The target was the GDSL esterase/lipase EXL1 from the PACMAD clade of grasses. Its site was largely helical, with acidic side chains lying among aromatic and other polar ones. The binder was a 119-residue nanobody. All structures and binding effects described here were predicted, and none was measured.

Target sequence: MPPVGCVPSQRTLGGGLATRACEPKRNEVALLYNARAQELIAAFNNNNSDVLVVFLDIYSILDDLMERGEEYGFSETTRGCCGTGTIEVTGLCDSRFVSVCDDVSQHVFFDSYHPTERAYRIIVNDIFLNYGHVLFS

Starting nanobody, the initial running best: EVQLVESGGGLVQAGGSLRLSCAASGFTVSRYDMSWYRQAPGKQRVVVASIRRRGTTLQSNSVKGRFTISRDNAKNTVYLQMNSLKPEDTAVYYCARVNLRSDDIDIHWGQGTQVTVSS

Predicted complex (target, then binder):
């Protein structure tokens, strides 16, 4: 589970329109979920030697994109490209009806929940490097 | 000039332990994802452990619970503690600096250190 308390919509509920602080309860739930999922996966793999289930740590890479976004070439990490970037979702992100930012590649998020294509490519590269041997061998 | 110099490899009996070191120069290890890879004879080079810029560690399932990656930022050095070694762990081990970008993956490799686990 990613750091869901830090997506733009949850920052609107947390720190609000100005401070953009993460919503802390959602991130506590995400961390607890990830810890429990890893325990369940380990138990399952121990009991089923002919099957391998793999836990993908996407929490860490998305957290780093938001925390150190400038090192990845992002200038906006807390607001989406679509509309105000604080509440909008993909169904409302039509340039005929809402404004779209000038350079989508400068944003981690396209709307209030979904990463941009550029952010997804970085996440996919991270998954490929750390898990590709297990997933595709 | 970016350099990664591995050390600590050698011959060890099954069940034994080794600690690999990767001395880095020309960059600061804490600003990059750092990984250990291994390549067994006739096999592809595969990741065994990673440490992210923010300190989170990852292990491949084949070494989980046995290998621990760590770093010492003051010495600009990354370590791989290898415990409960098996003959299947015999490989050349490579330290790697990883820089993730949307258009490619930029990996800088060390020269490698041989680990041989006898039965």
């Amino acid at each position: 589970m990613p750091p869901v308390g830090c997506v733009p919509s949850q920052r609107t509920l947390g720190g609000g329109l100005a401070t953009r602080a993460c919503e802390p309860k959602r991130n506590e739930v995400a961390l607890l979920y990830n810890a429990r999922a890893q325990e369940l996966i380990a138990a399952f793999n121990n009991n089923n030697s002919d099957v391998l289930v793999v836990f993908l740590d996407i929490y860490s890479i998305l957290d780093d994109l938001m925390e150190r976004g400038e090192e990845y070439g992002f200038s906006e990490t807390t607001r989406g490209c679509c509309g105000t970037g604080t509440i909008e979702v993909t169904g409302l992100c039509d340039s005929r009806f809402v404004s779209v930012c000038d350079d989508v590649s400068q944003h981690v998020f396209f709307d209030s929940y979904h990463p941009t294509e550029r952010a997804y490519r970085i996440i996919v590269n991270d998954i490929f490097l750390n898990y590709g041997h297990v997933l595709f061998s | 000039e970016v350099q990664l110099v591995e050390s600590g490899g050698g011959l060890v009996q099954a069940g034994g332990s080794l600690r690999l070191s990767c001395a880095a120069s020309g960059f600061t290890v804490s600003r990059y994802d750092m990984s250990w890879y291994r390549q067994a004879p006739g096999k592809q080079r595969v990741v065994v452990a990673s440490i992210r810029r923010r300190g989170t560690t990852l292990q491949s399932n084949s070494v989980k619970g046995r290998f621990t990656i760590s770093r010492d930022n003051a010495k600009n050095t990354v370590y791989l503690q290898m415990n409960s070694l098996k003959p299947e762990d015999t490989a050349v081990y490579y330290c790697a600096r990883v820089n993730l970008r949307s258009d490619d993956i930029d990996i800088h490799w060390g020269q490698g250190t041989q680990v041989t686990v006898s039965s």

Numbering is sequential along each chain, not by an antibody scheme, and all substitutions are in the binder.

## Mutant 1

Introducing D33P and L100P lowered predicted affinity. D33, in CDR1, had sat near the like-charged target D126, while L100, in CDR3, had rested on target N125 and D126. The mutant could not be placed reliably. Proline restricts the backbone, which may have outweighed any relief of repulsion.

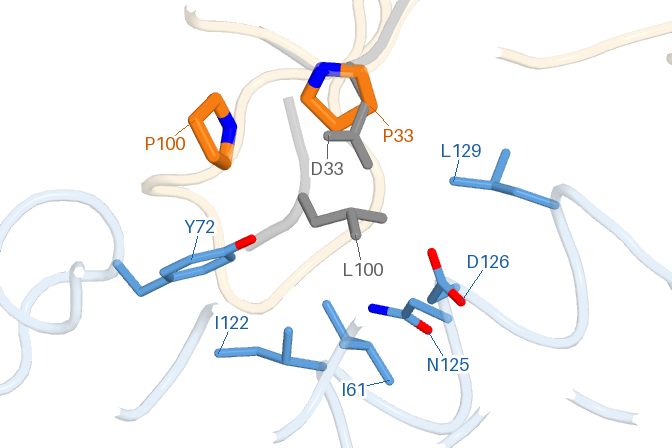
D33P and L100P near target N125 and D126, with old side chains gray, new ones orange and target residues blue. Here and below, any dashes link polar atoms that lie close in one sampled model; a bond that most other predictions lack is treated as absent in the text.

## Mutant 2

The computed effect of T56A with L100G was strongly unfavorable. T56, in CDR2, had lain against target S60. No dependable complex emerged, but both substitutions removed packing surface, and glycine may also have loosened CDR3.

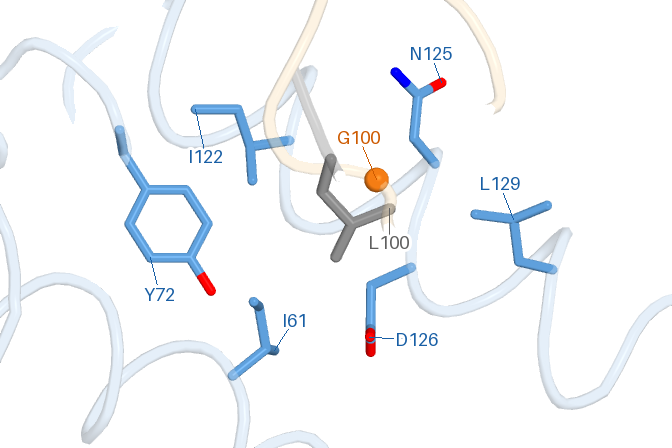
L100G with target I122, N125 and D126.

## Mutant 3

Relative to the running best, R53S with R54N was predicted to bind worse. In CDR2, R53 had formed salt bridges with target D64 and E71, and R54 with target D63 and E67. The new contacts were uncertain, though small neutral residues plausibly offered this acidic helix little in exchange.

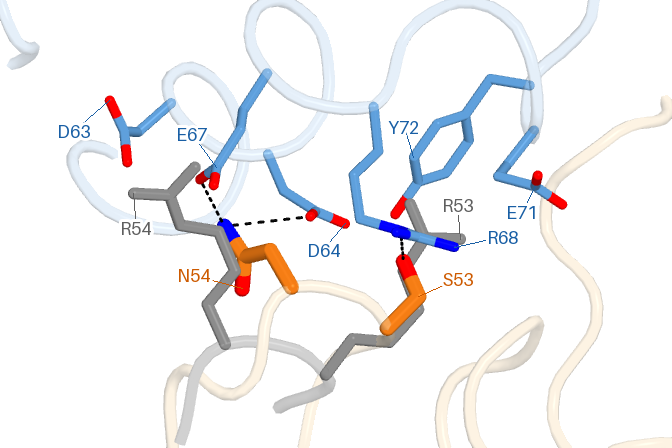
R53S and R54N beside target D63, D64, E67 and E71.

## Mutant 4

Introducing R52F and S102L sharply lowered modelled affinity. R52, in CDR2, had paired with target D126 and hydrogen-bonded to the target D57 backbone, while S102, in CDR3, had touched target R118. Phenylalanine cannot make those polar bonds, but without a reliable structure the cause stayed open.

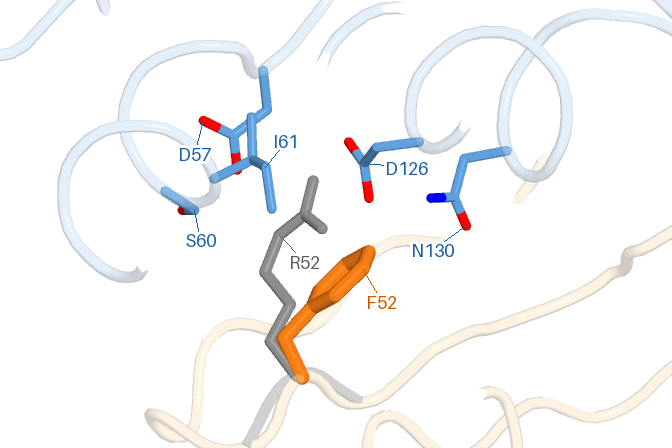
R52F, overlaid on the earlier pose, near target D57, S60 and D126.

## Mutant 5

The predicted effect of R53K with S102V was unfavorable. Lysine kept the charge that had faced target D64 and E71, and valine added a branched side chain where serine had met target R118. The binding geometry was unresolved, but conserving charge evidently did not suffice for this pair.

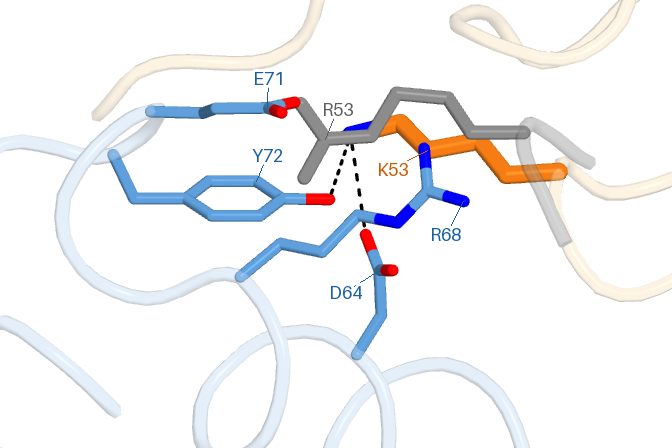
R53K with target D64, E71 and Y72.

## Mutant 6

Compared with the running best, R53F with L100F was expected to bind far worse. Aromatic rings replaced side chains that had fitted against target E71 and Y72, and target N125 and D126, respectively. Crowding was one possible cause, with no trustworthy model to confirm it.

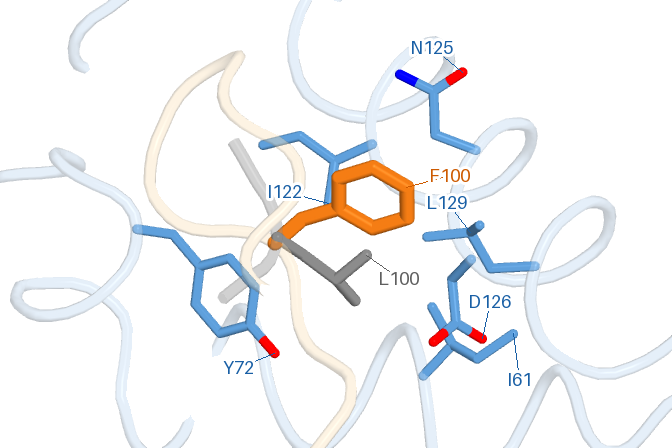
L100F among target Y72, I122, N125 and D126.

## Mutant 7

Introducing L58N and N99D greatly reduced predicted affinity. L58, in CDR2, had leaned on target D57 and N130, whereas N99, in CDR3, had no persistent target contact. The mutant's placement was uncertain; lost nonpolar packing or extra negative charge near an acidic site could have contributed.

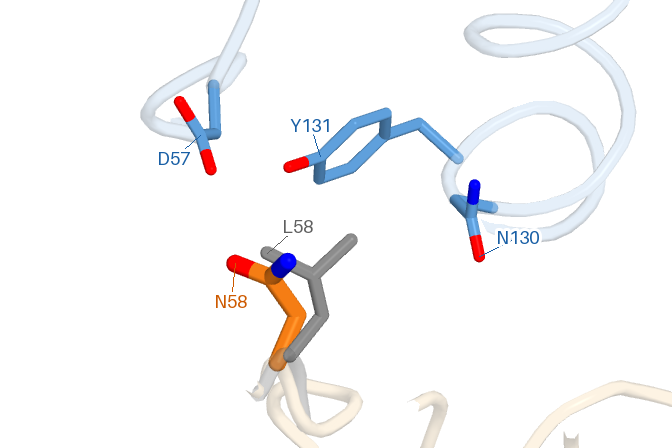
L58N, overlaid on the earlier pose, beside target D57, N130 and Y131.

## Mutant 8

The modelled effect of L100M with D104G was unfavorable. L100 had packed against target N125 and D126, while D104 had only grazed target N125. No clear arrangement resulted, though a more flexible side chain and backbone might have left CDR3 less ordered.

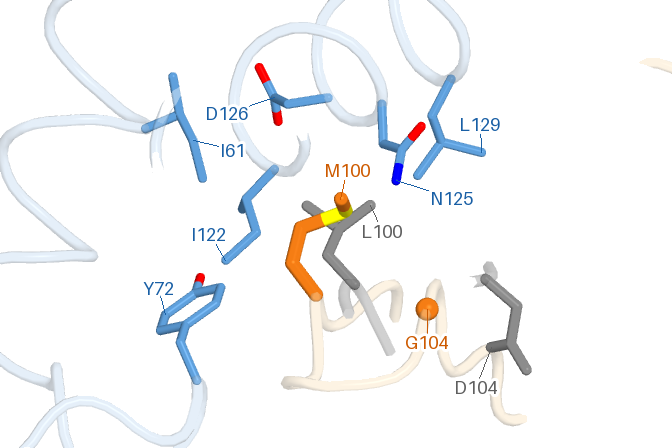
L100M and D104G near target N125, D126 and L129.

## Mutant 9

Relative to the running best, R52L with L100Q was predicted to bind far worse. Both original residues had contacted target D126. Their replacements could not be located reliably, but losing a salt bridge while making a packing residue polar may have been costly.

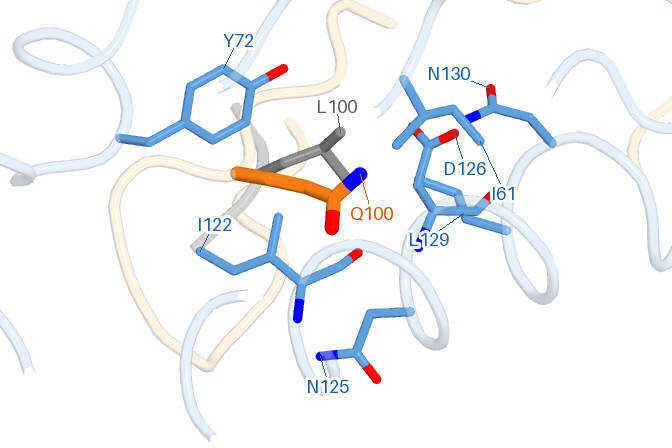
L100Q with target N125, D126 and N130.

## Mutant 10

Introducing R52Q and L100I left predicted affinity about the same. Q52 lost the salt bridge and merely brushed target D126 and N130, and binder V47 and S50 lost contact with target N130. I100 kept the packing on target N125 and D126 and added target L129, perhaps compensating. The starting design remained the running best.

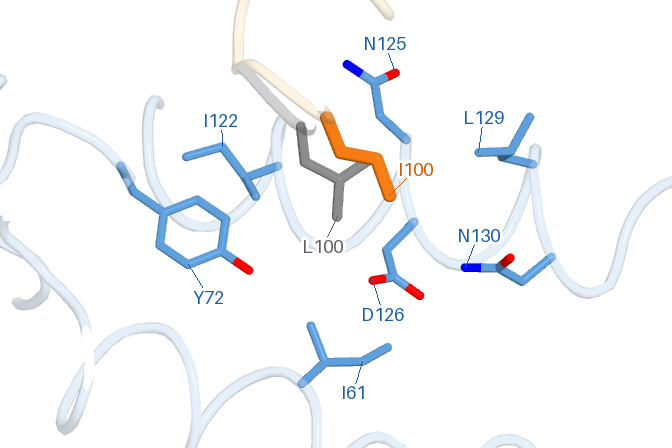
L100I among target N125, D126 and L129.

## Mutant 11

The computed effect of R53L with L58F was favorable. L53 gave up arginine's salt bridges and lay against target R68, E71 and Y72, suggesting that their aliphatic stems and aromatic ring suited leucine. F58 kept target N130 and exchanged target D57 for Y131. Binder R31, R52 and L100 gained packing on target E71, D64 and Y72, respectively. Neither substitution could be credited alone, and both were carried forward.

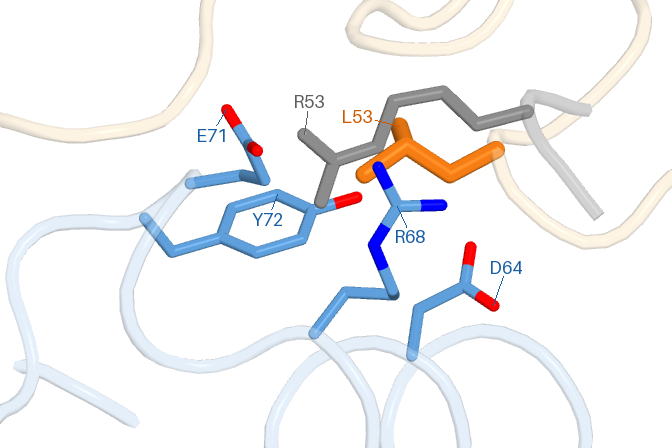
R53L beside target R68, E71 and Y72.

## Mutant 12

Against the new running best, R54N with L100P was expected to bind far worse. R54 had formed a salt bridge with target D63, and L100 had nestled against target Y72, I122 and D126. No reliable complex was obtained, possibly because CDR2 and CDR3 were disturbed together.

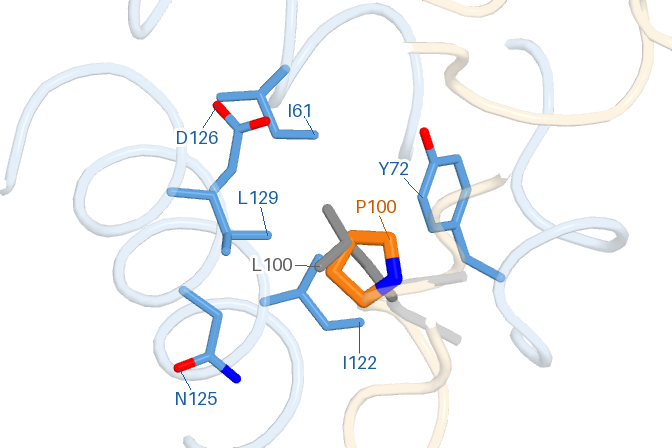
L100P, overlaid on the earlier pose, near target Y72, I122 and D126.

## Mutant 13

Introducing F58L and D103V lowered modelled affinity. In CDR3, D103 had paired with target R121, whereas V103 found no lasting partner. The binder shifted, with L58 meeting target Y131 and V134 instead of N130 and Y131, and binder R31 losing its salt bridge to target E71. The lost charge pairs may explain the decline.

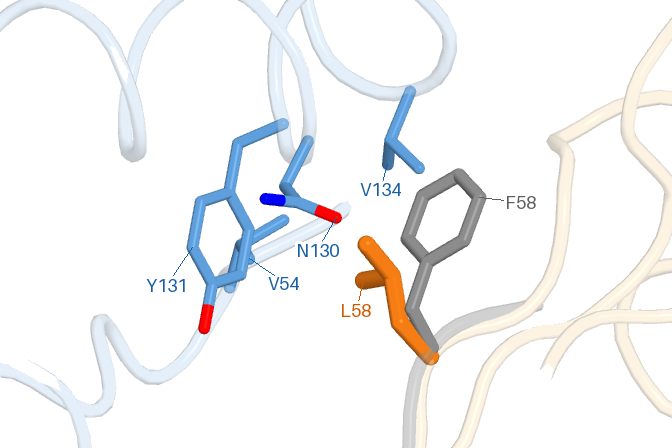
F58L near target N130, Y131 and V134, with the old binder overlaid on the new pose.

## Mutant 14

The predicted effect of S30D with T56W was favorable. Where threonine had touched only target S60, W56 spread across target Y59, S60 and D63 and hydrogen-bonded to D63, consistent with indole offering both a broad face and a donor. Binder position 30, in CDR1, went from grazing target R68 to a backbone hydrogen bond with it. Binder R54 gained a backbone hydrogen bond to target D64, while binder S50 lost its bond to target N130. Both substitutions joined the running best.

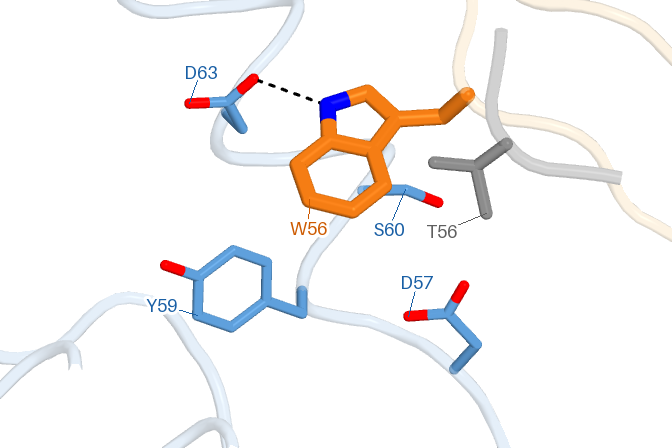
T56W with target Y59, S60 and D63.

## Mutant 15

Relative to the running best, L53R with W56V was predicted to bind far worse. R53 regained a salt bridge with target E71 but lacked leucine's packing on target R68 and its backbone hydrogen bonds to target D64 and R68. V56 reached only target S60. The restored charge apparently could not offset these combined losses.

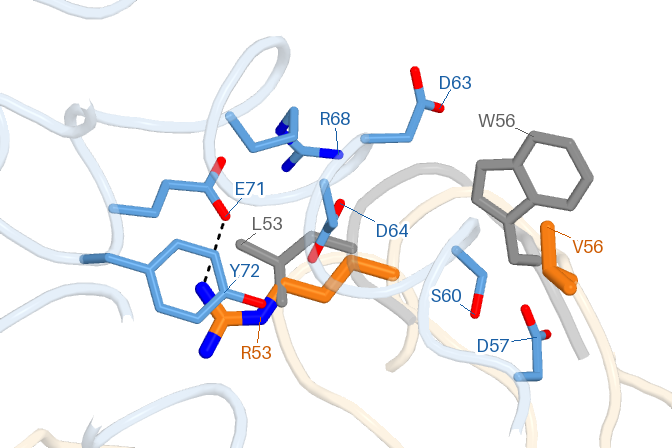
L53R and W56V beside target S60, D63, R68 and E71.

## Mutant 16

Introducing R54N and D103V sharply lowered computed affinity. R54 had paired with target D63 and stretched along its helix, and D103 had paired with target R121. The mutant's contacts were unresolved, but removing these complementary charges was a plausible cause.

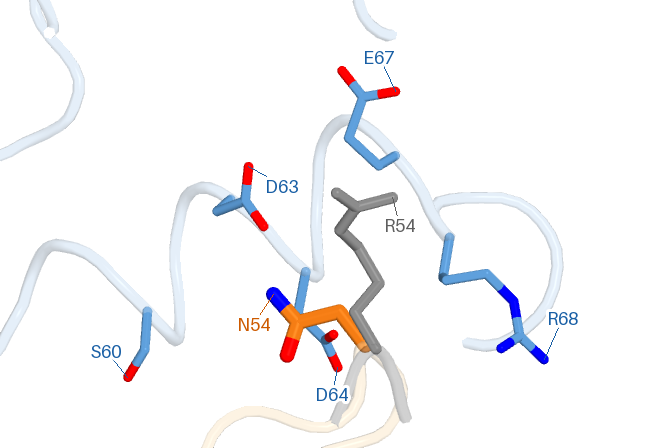
R54N, overlaid on the earlier pose, near target D63, D64, E67 and R68.

## Mutant 17

The modelled effect of D33K with F58L was favorable. D33 had sat close to the like charges of target D64 and D126, whereas K33 formed a salt bridge with target D126 and a hydrogen bond with target N130. L58 traded target N130 and Y131 for D57. Turning repulsion into attraction was a likely contributor, although it was not tested alone. Both substitutions were kept.

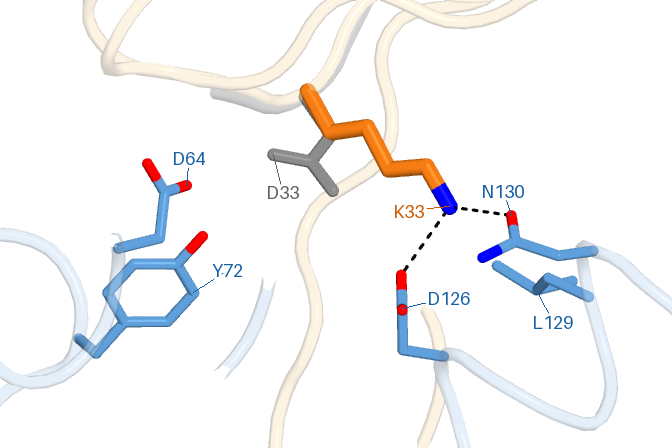
D33K with target D64, D126 and N130.

## Overall result

Mutant 17 was the best design and was predicted to bind far better than the start. It carried S30D, D33K, R53L and T56W, with position 58 back at leucine.

Final sequence: EVQLVESGGGLVQAGGSLRLSCAASGFTVDRYKMSWYRQAPGKQRVVVASIRLRGWTLQSNSVKGRFTISRDNAKNTVYLQMNSLKPEDTAVYYCARVNLRSDDIDIHWGQGTQVTVSS

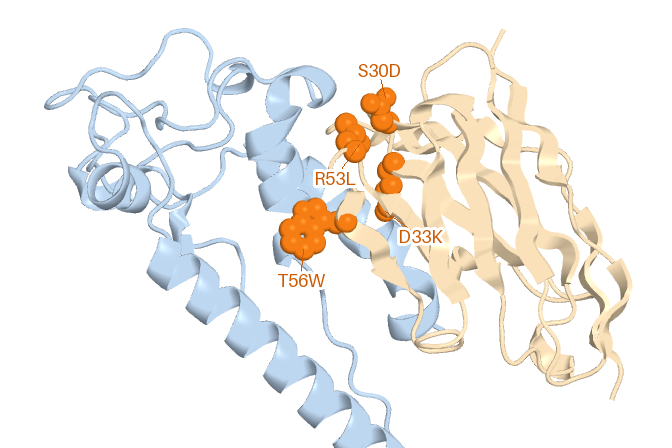
The final complex, with the target pale blue, the binder pale orange and side chains that differ from the start as orange spheres.

The predictions favored a binder that combined packing with well-placed positive charge. Along the target surface from Y59 to Y72, that meant a large aromatic donor at binder position 56, leucine at 53, and arginine at 31 and 54. Near target D126, they favored lysine over an acid at binder position 33 and a branched aliphatic residue, leucine or isoleucine, at 100. Binder position 52 suited arginine, with glutamine tolerated alongside I100, and position 58 accepted leucine or phenylalanine depending on context.

Because substitutions came in pairs, individual preferences remained inferences. With that caution, the predictions argued against proline, glycine, phenylalanine, methionine or glutamine at binder position 100, nonpolar residues at 52, asparagine at 54 or 58, and bulkier or nonpolar replacements for S102 and D103.